# Side-chain replacements in a minibinder against the 3-isopropylmalate dehydratase small subunit

The site on the small subunit of 3-isopropylmalate dehydratase poses a problem of mixed chemistry. Its largely helical surface presents aliphatic and aromatic side chains alongside arginine and lysine, so a binder must cover nonpolar groups without stranding charges away from water or a partner.

Target sequence: MAIAHVYQRDNVNTDEIIPARYLNTDNVEELASHCMEDLDPDFMKKAKAGDVVVCGEDFGCGSSREHAVWAIQGAKLSAVIANSFARIFYRNCIDCGFYPIELPDANKVINDGDDIDIDFKAGIIKSNTQDKEIEFKPLPDFALKIIEDGGLLDHIAKK

Starting binder, 65 residues: GFSPEEEERLLQELFEIFRQFMAFLGPYFSPEEKEELFQEIIKVLEKQGFTPEARRRFLAFLRQQ

A model of the two together, with the target as the first chain:
Amino acid sequence: MAIAHVYQRDNVNTDEIIPARYLNTDNVEELASHCMEDLDPDFMKKAKAGDVVVCGEDFGCGSSREHAVWAIQGAKLSAVIANSFARIFYRNCIDCGFYPIELPDANKVINDGDDIDIDFKAGIIKSNTQDKEIEFKPLPDFALKIIEDGGLLDHIAKK
Amino acid sequence: GFSPEEEERLLQELFEIFRQFMAFLGPYFSPEEKEELFQEIIKVLEKQGFTPEARRRFLAFLRQQ
Repeated sequence: MAIAHVYQRDNVNTDEIIPARYLNTDNVEELASHCMEDLDPDFMKKAKAGDVVVCGEDFGCGSSREHAVWAIQGAKLSAVIANSFARIFYRNCIDCGFYPIELPDANKVINDGDDIDIDFKAGIIKSNTQDKEIEFKPLPDFALKIIEDGGLLDHIAKK
Repeated sequence: GFSPEEEERLLQELFEIFRQFMAFLGPYFSPEEKEELFQEIIKVLEKQGFTPEARRRFLAFLRQQ
């Protein structure tokens, strides 16, 4: 069970995900405590482990720094769902072991506060709130395995 | 350490993993970022006990992708 936190925003940039003033640390717990702070200052007060963020176009634009992914991972989100992702942010998600779900019209088909379940392998989001299923194109199996192991380097280390 | 047979099997698995990874995400890396990633990978293989020869073979493979 995951709650969707939906924002009617395109171009949510890495400074909105993790403000630059916090980038003097690699402490994931500290970064996580400020996750999404400049998009929604109440986000970390209401988000629970396993929840998702839902946005529009070009999520993660701006800086290429992995800190934005680390903040999201530290917040224990299960995925970010967006119509599209900035190219480098998408790469960083998979490399760091976090699932970026590309879904057309994501912030129109999922409502704020929806209770959802995600089958990452099948590419299905079940909305318990709306009583419907939404299909997305799943990542290839090798990428899913990398994410499940916590990132590329952790995946290699488990061999 | 690995037996030679185990090392060769694991190395072949790593070749396939990285072929798929680079085909899917390679365009998102600059040449400098690729080299940094390759060096991190080699450090992981060293800690796992791959021989210098196996690590050299893998690095050559990565640089051809």

All structures and effects on binding are computed with a model rather than measured. Each mutant is made from, and compared with, the best design so far, called the reference. Initially, binder helix 1 lies across target Y90, F142 and L152, while helix 2 runs from target R91 to K159.

## 1. Q20E and Y28P

In terms of predicted binding, Q20E with Y28P is a step backward from the reference. Both lie in helix 1, and position 20 still meets target F142. Binder Y28 rests against target R87, Y90 and R91, with a backbone hydrogen bond to R91, whereas proline only grazes the arginines. Losing the ring or distorting the helix may be responsible, although neither replacement is tested alone.

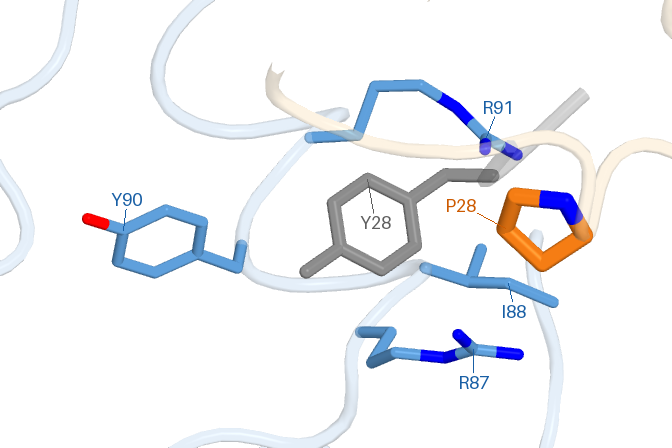
Y28P beside target R87, Y90 and R91, with the old side chain gray, the new one orange and target residues blue. In every panel, a dashed line is a polar contact in that particular model; some don't hold up in repeat predictions, and the text doesn't count them.

## 2. Y28F

Mutant Y28F is predicted to preserve affinity, and the reference stands. Phenylalanine retains the contacts with target R87, Y90 and R91, including the backbone hydrogen bond, which suggests that the tyrosine hydroxyl contributes little.

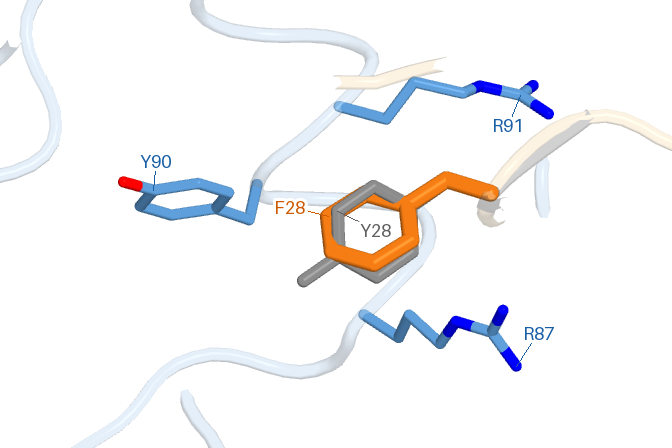
Y28F with target R87, Y90 and R91.

## 3. F24H and V44A

Once F24H and V44A are in the sequence, affinity is expected to be lower. In helix 1, F24 covers target Y90, L139, P140 and F142; histidine hydrogen-bonds to Y90 and keeps F142 but leaves the loop residues. In helix 2, alanine keeps target I156 but loses A157. Reduced nonpolar coverage at either position could explain the decline.

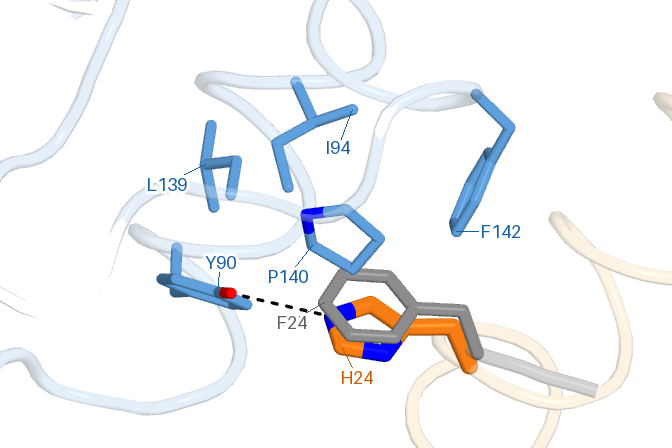
F24H with target Y90, L139, P140 and F142.

## 4. F29D

Replacement F29D leaves modelled affinity about as it is and is not retained. F29, in the loop after binder helix 1, leans on target R91, while aspartate only brushes target I88. Binder E33 loses its salt bridge to R91 and binder Y28 its backbone hydrogen bond, but binder L25 gains a backbone hydrogen bond to that arginine, perhaps in compensation.

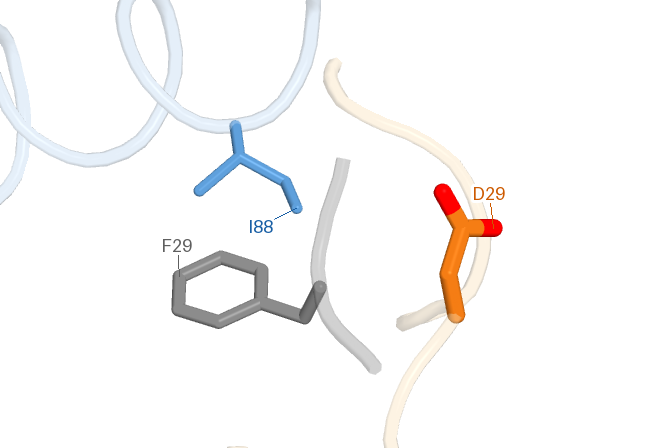
F29D near target I88, with the old binder laid onto the new pose.

## 5. F18M

For predicted binding, F18M is a large improvement, and this mutant becomes the reference. In helix 1, F18 contacts target L152 and I156, whereas methionine keeps only L152. Binder L14 now reaches target I156 and K159, while binder V44 leaves I156. A flexible side chain may let the helix settle where the rigid ring does not.

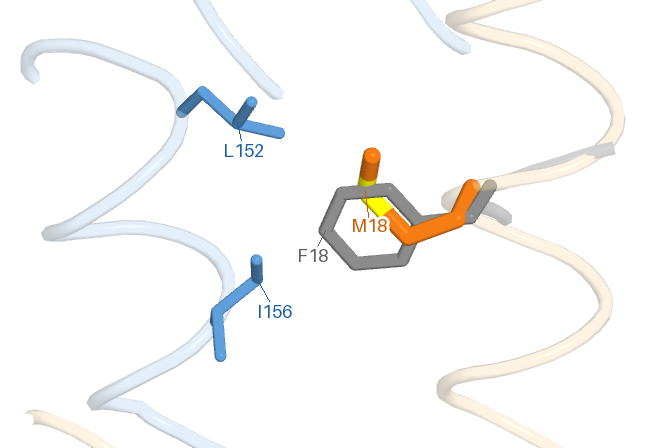
F18M with target L152 and I156.

## 6. F29D in the M18 background

Here F29D is classed by the model as affinity-lowering. Aspartate exchanges the ring's contact with target R91 for a salt bridge to target R87 and contact with I88. However, binder Y28 withdraws from target R87 and Y90, and binder F21 from target I146. The ion pair apparently does not repay the lost packing, and a replacement tolerated in one background proves costly in another.

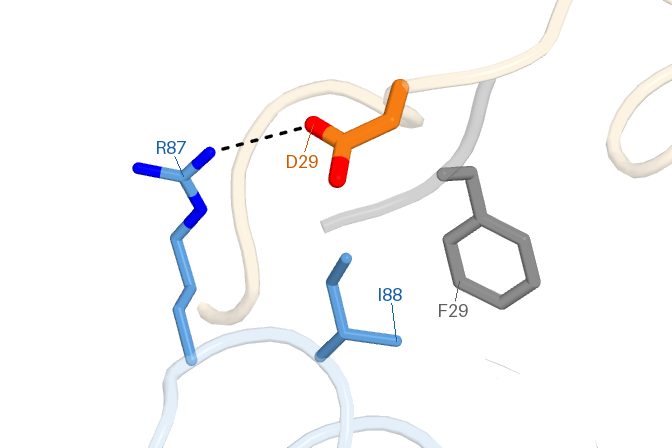
F29D near target R87 and I88, with the old binder laid onto the new pose.

## 7. Q20F and Q48V

With Q20F and Q48V in place, computed affinity is far lower. Position 20 stays against target F142. In helix 2, valine still touches target A157 but cannot reproduce the hydrogen bonds from Q48 to the backbone of target A157 and K159. A short side chain that offers nothing in exchange may be the problem, though Q20F could contribute.

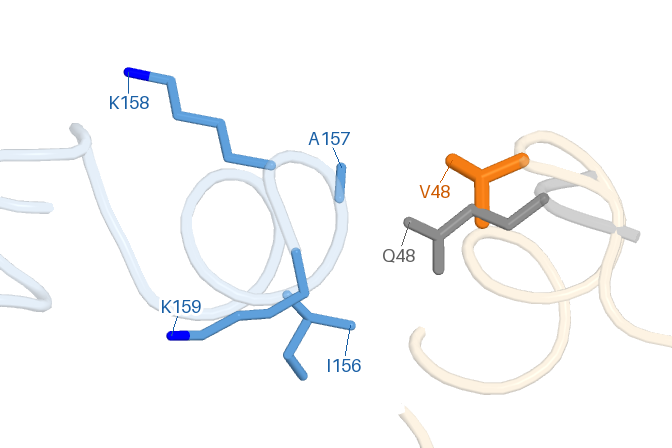
Q48V with target I156, A157 and K159.

## 8. F21V

Replacement F21V weakens predicted affinity for the target. From helix 1, F21 spans target I146 and L152. Valine keeps L152 and meets target F142 but loses I146, and binder L25 parts from target Y90. The smaller side chain probably underfills this hydrophobic patch.

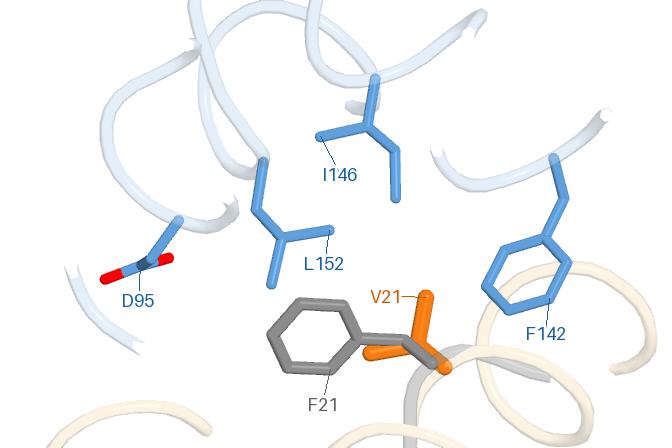
F21V with target F142, I146 and L152.

## 9. F21L

In terms of modelled binding, F21L is a large step backward. Like valine, leucine keeps target L152 and trades I146 for F142; binder M18 also loses target L152. Both results suggest that the position needs the shape of the ring, although the contacts do not clearly explain why leucine fares worse.

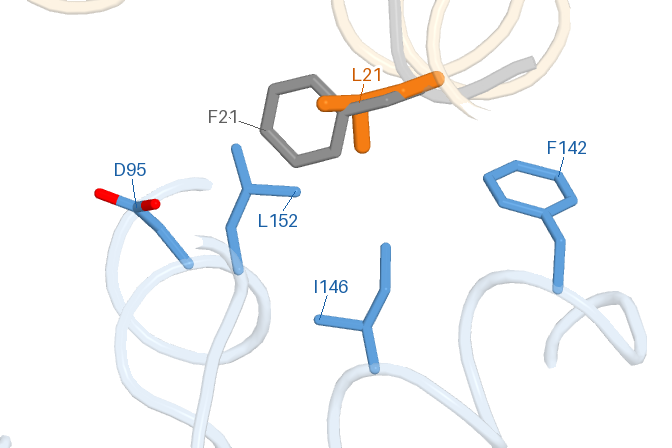
F21L with target F142, I146 and L152.

## 10. Q48M

Mutant Q48M is predicted to enhance affinity and becomes the reference. Methionine gives up the glutamine's hydrogen bonds to the target backbone but extends its packing from target A157 to I156 and K159. Those bonds thus appear dispensable when a long nonpolar side chain covers the end of the target helix.

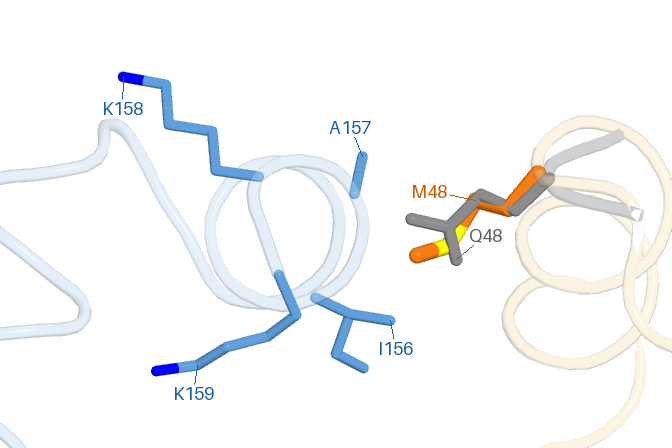
Q48M with target I156, A157 and K159.

## 11. E40Y

Once E40Y is introduced into helix 2, affinity is expected to fall. Glutamate and tyrosine both lie against target L153, so the contacts leave the result unexplained. The loss of negative charge or the added bulk might matter.

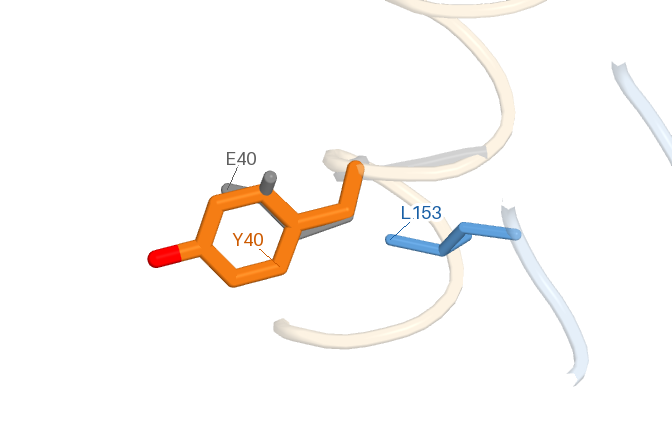
E40Y with target L153.

## 12. E13R and F29I

Together, E13R and F29I greatly weaken computed affinity. In helix 1, E13 only skims target K159, and arginine similarly skims K159 and H155. Isoleucine keeps the loop's contact with target R91, while binder L14 and I17 lose target K159. Repulsion between the new arginine and that lysine is plausible, but cannot be separated from an effect of F29I.

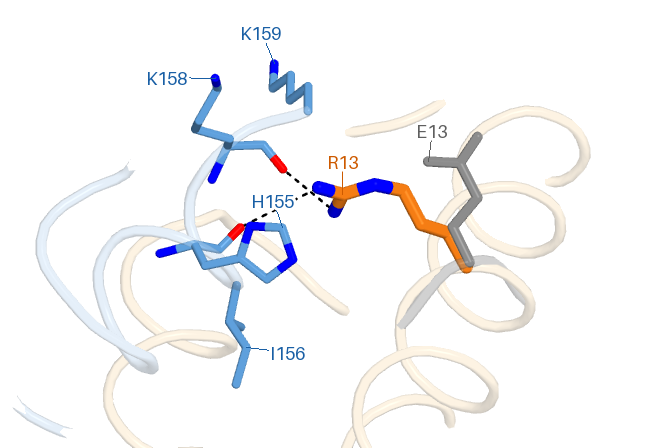
E13R with target H155, K158 and K159.

## 13. F24I and L25V

For predicted binding, F24I with L25V is neither a gain nor a loss, and the reference is kept. In helix 1, position 24 retains target P140 and F142 but loses L139, while position 25 retains target Y90 and shifts from I94 to R91. Binder F21 picks up target I94 and D95, possibly offsetting the smaller side chains.

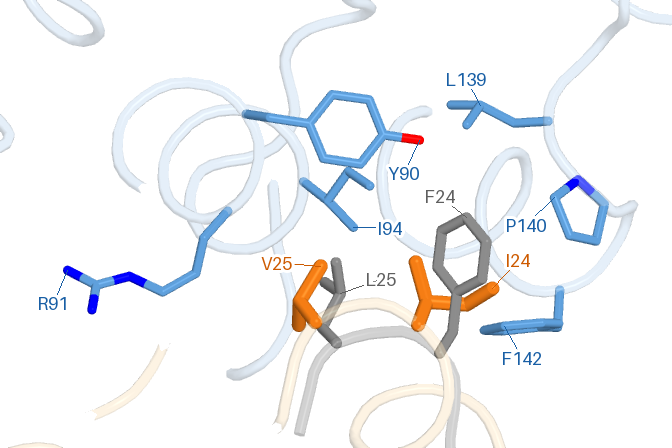
F24I and L25V with target Y90, R91, I94, L139, P140 and F142.

## 14. I17L and F29Y

The mutant carrying I17L and F29Y is modelled as affinity-enhancing, and both replacements enter the reference. In helix 1, position 17 keeps target H155 and moves from K159 to the nonpolar I146. Binder F21 adds target F142, although binder M48 loses target K159. Tyrosine meets target R91 as phenylalanine does. Better hydrophobic packing is a reasonable inference, but neither replacement can be credited alone.

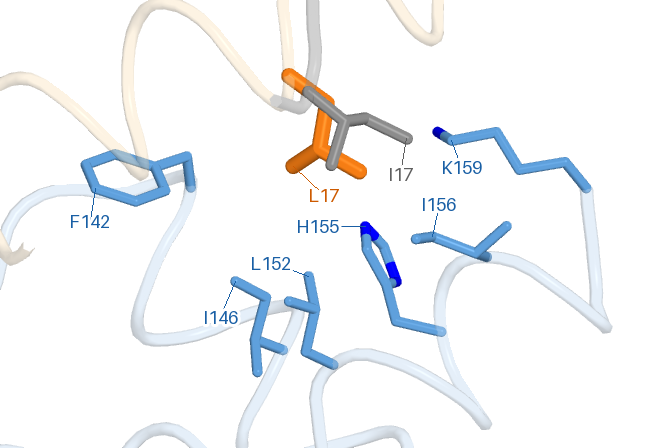
I17L with target I146, H155 and K159.

## 15. Q20Y and E33Y

With Q20Y and E33Y in the sequence, affinity is expected to be much lower. Position 20 again remains on target F142. In helix 2, tyrosine replaces the salt bridge from E33 to target R91 with simple packing and a hydrogen bond to target E66. The lost charge pairing may matter, but so may the ring at position 20, a feature shared with mutant 7.

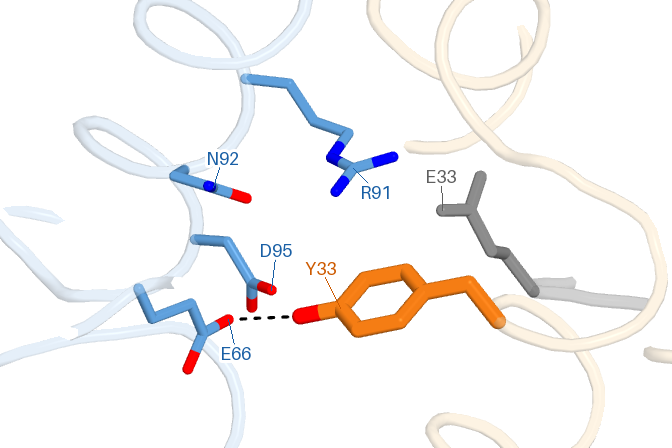
E33Y with target E66 and R91.

## 16. L45P

Replacement L45P weakens predicted affinity. L45 makes only marginal contact with target I156, and proline has no persistent contact. Along helix 2, binder L37 and E40 lose target L152 and L153, respectively, while binder I41 and V44 gain target L152 and I156. Proline probably distorts the helix and displaces its binding face.

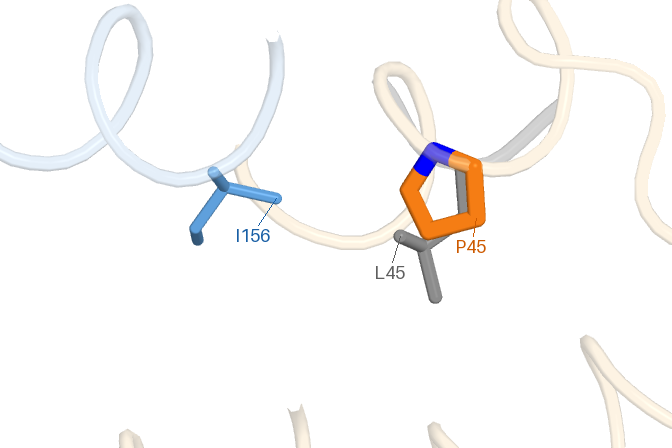
L45P with target I156.

## The final design and the preferences of the site

The best design overall carries I17L, F18M, F29Y and Q48M. It is predicted to bind far better than the start, and its interface is modelled with confidence.

Final sequence: GFSPEEEERLLQELFELMRQFMAFLGPYYSPEEKEELFQEIIKVLEKMGFTPEARRRFLAFLRQQ

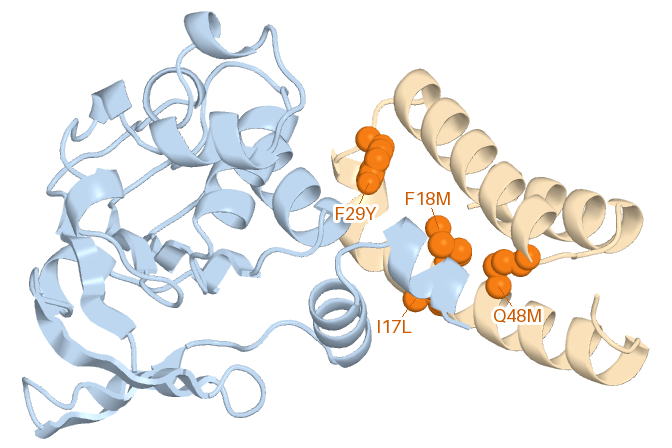
The final complex, with the target pale blue, the binder pale orange and side chains that differ from the start as orange spheres.

The predictions favor a hydrophobic face on helix 1, with binder L17, M18 and F21 covering target F142, I146, L152 and H155. Position 21 prefers phenylalanine to valine or leucine, whereas position 18 prefers flexible methionine to a ring. Binder positions 24 and 25 tolerate a smaller nonpolar pair. Near target R87, Y90 and R91, the favored arrangement is tyrosine or phenylalanine at binder position 28, an aromatic residue at 29 and glutamate at 33. Further along helix 2, glutamate is preferred to tyrosine at 40, and methionine at 48 suits target I156 and A157.

The predictions disfavor proline within the binding helices and new polar contacts gained at the expense of existing packing. On the weaker evidence of paired replacements, they also argue against arginine at binder position 13, an aromatic ring at 20 and valine at 48.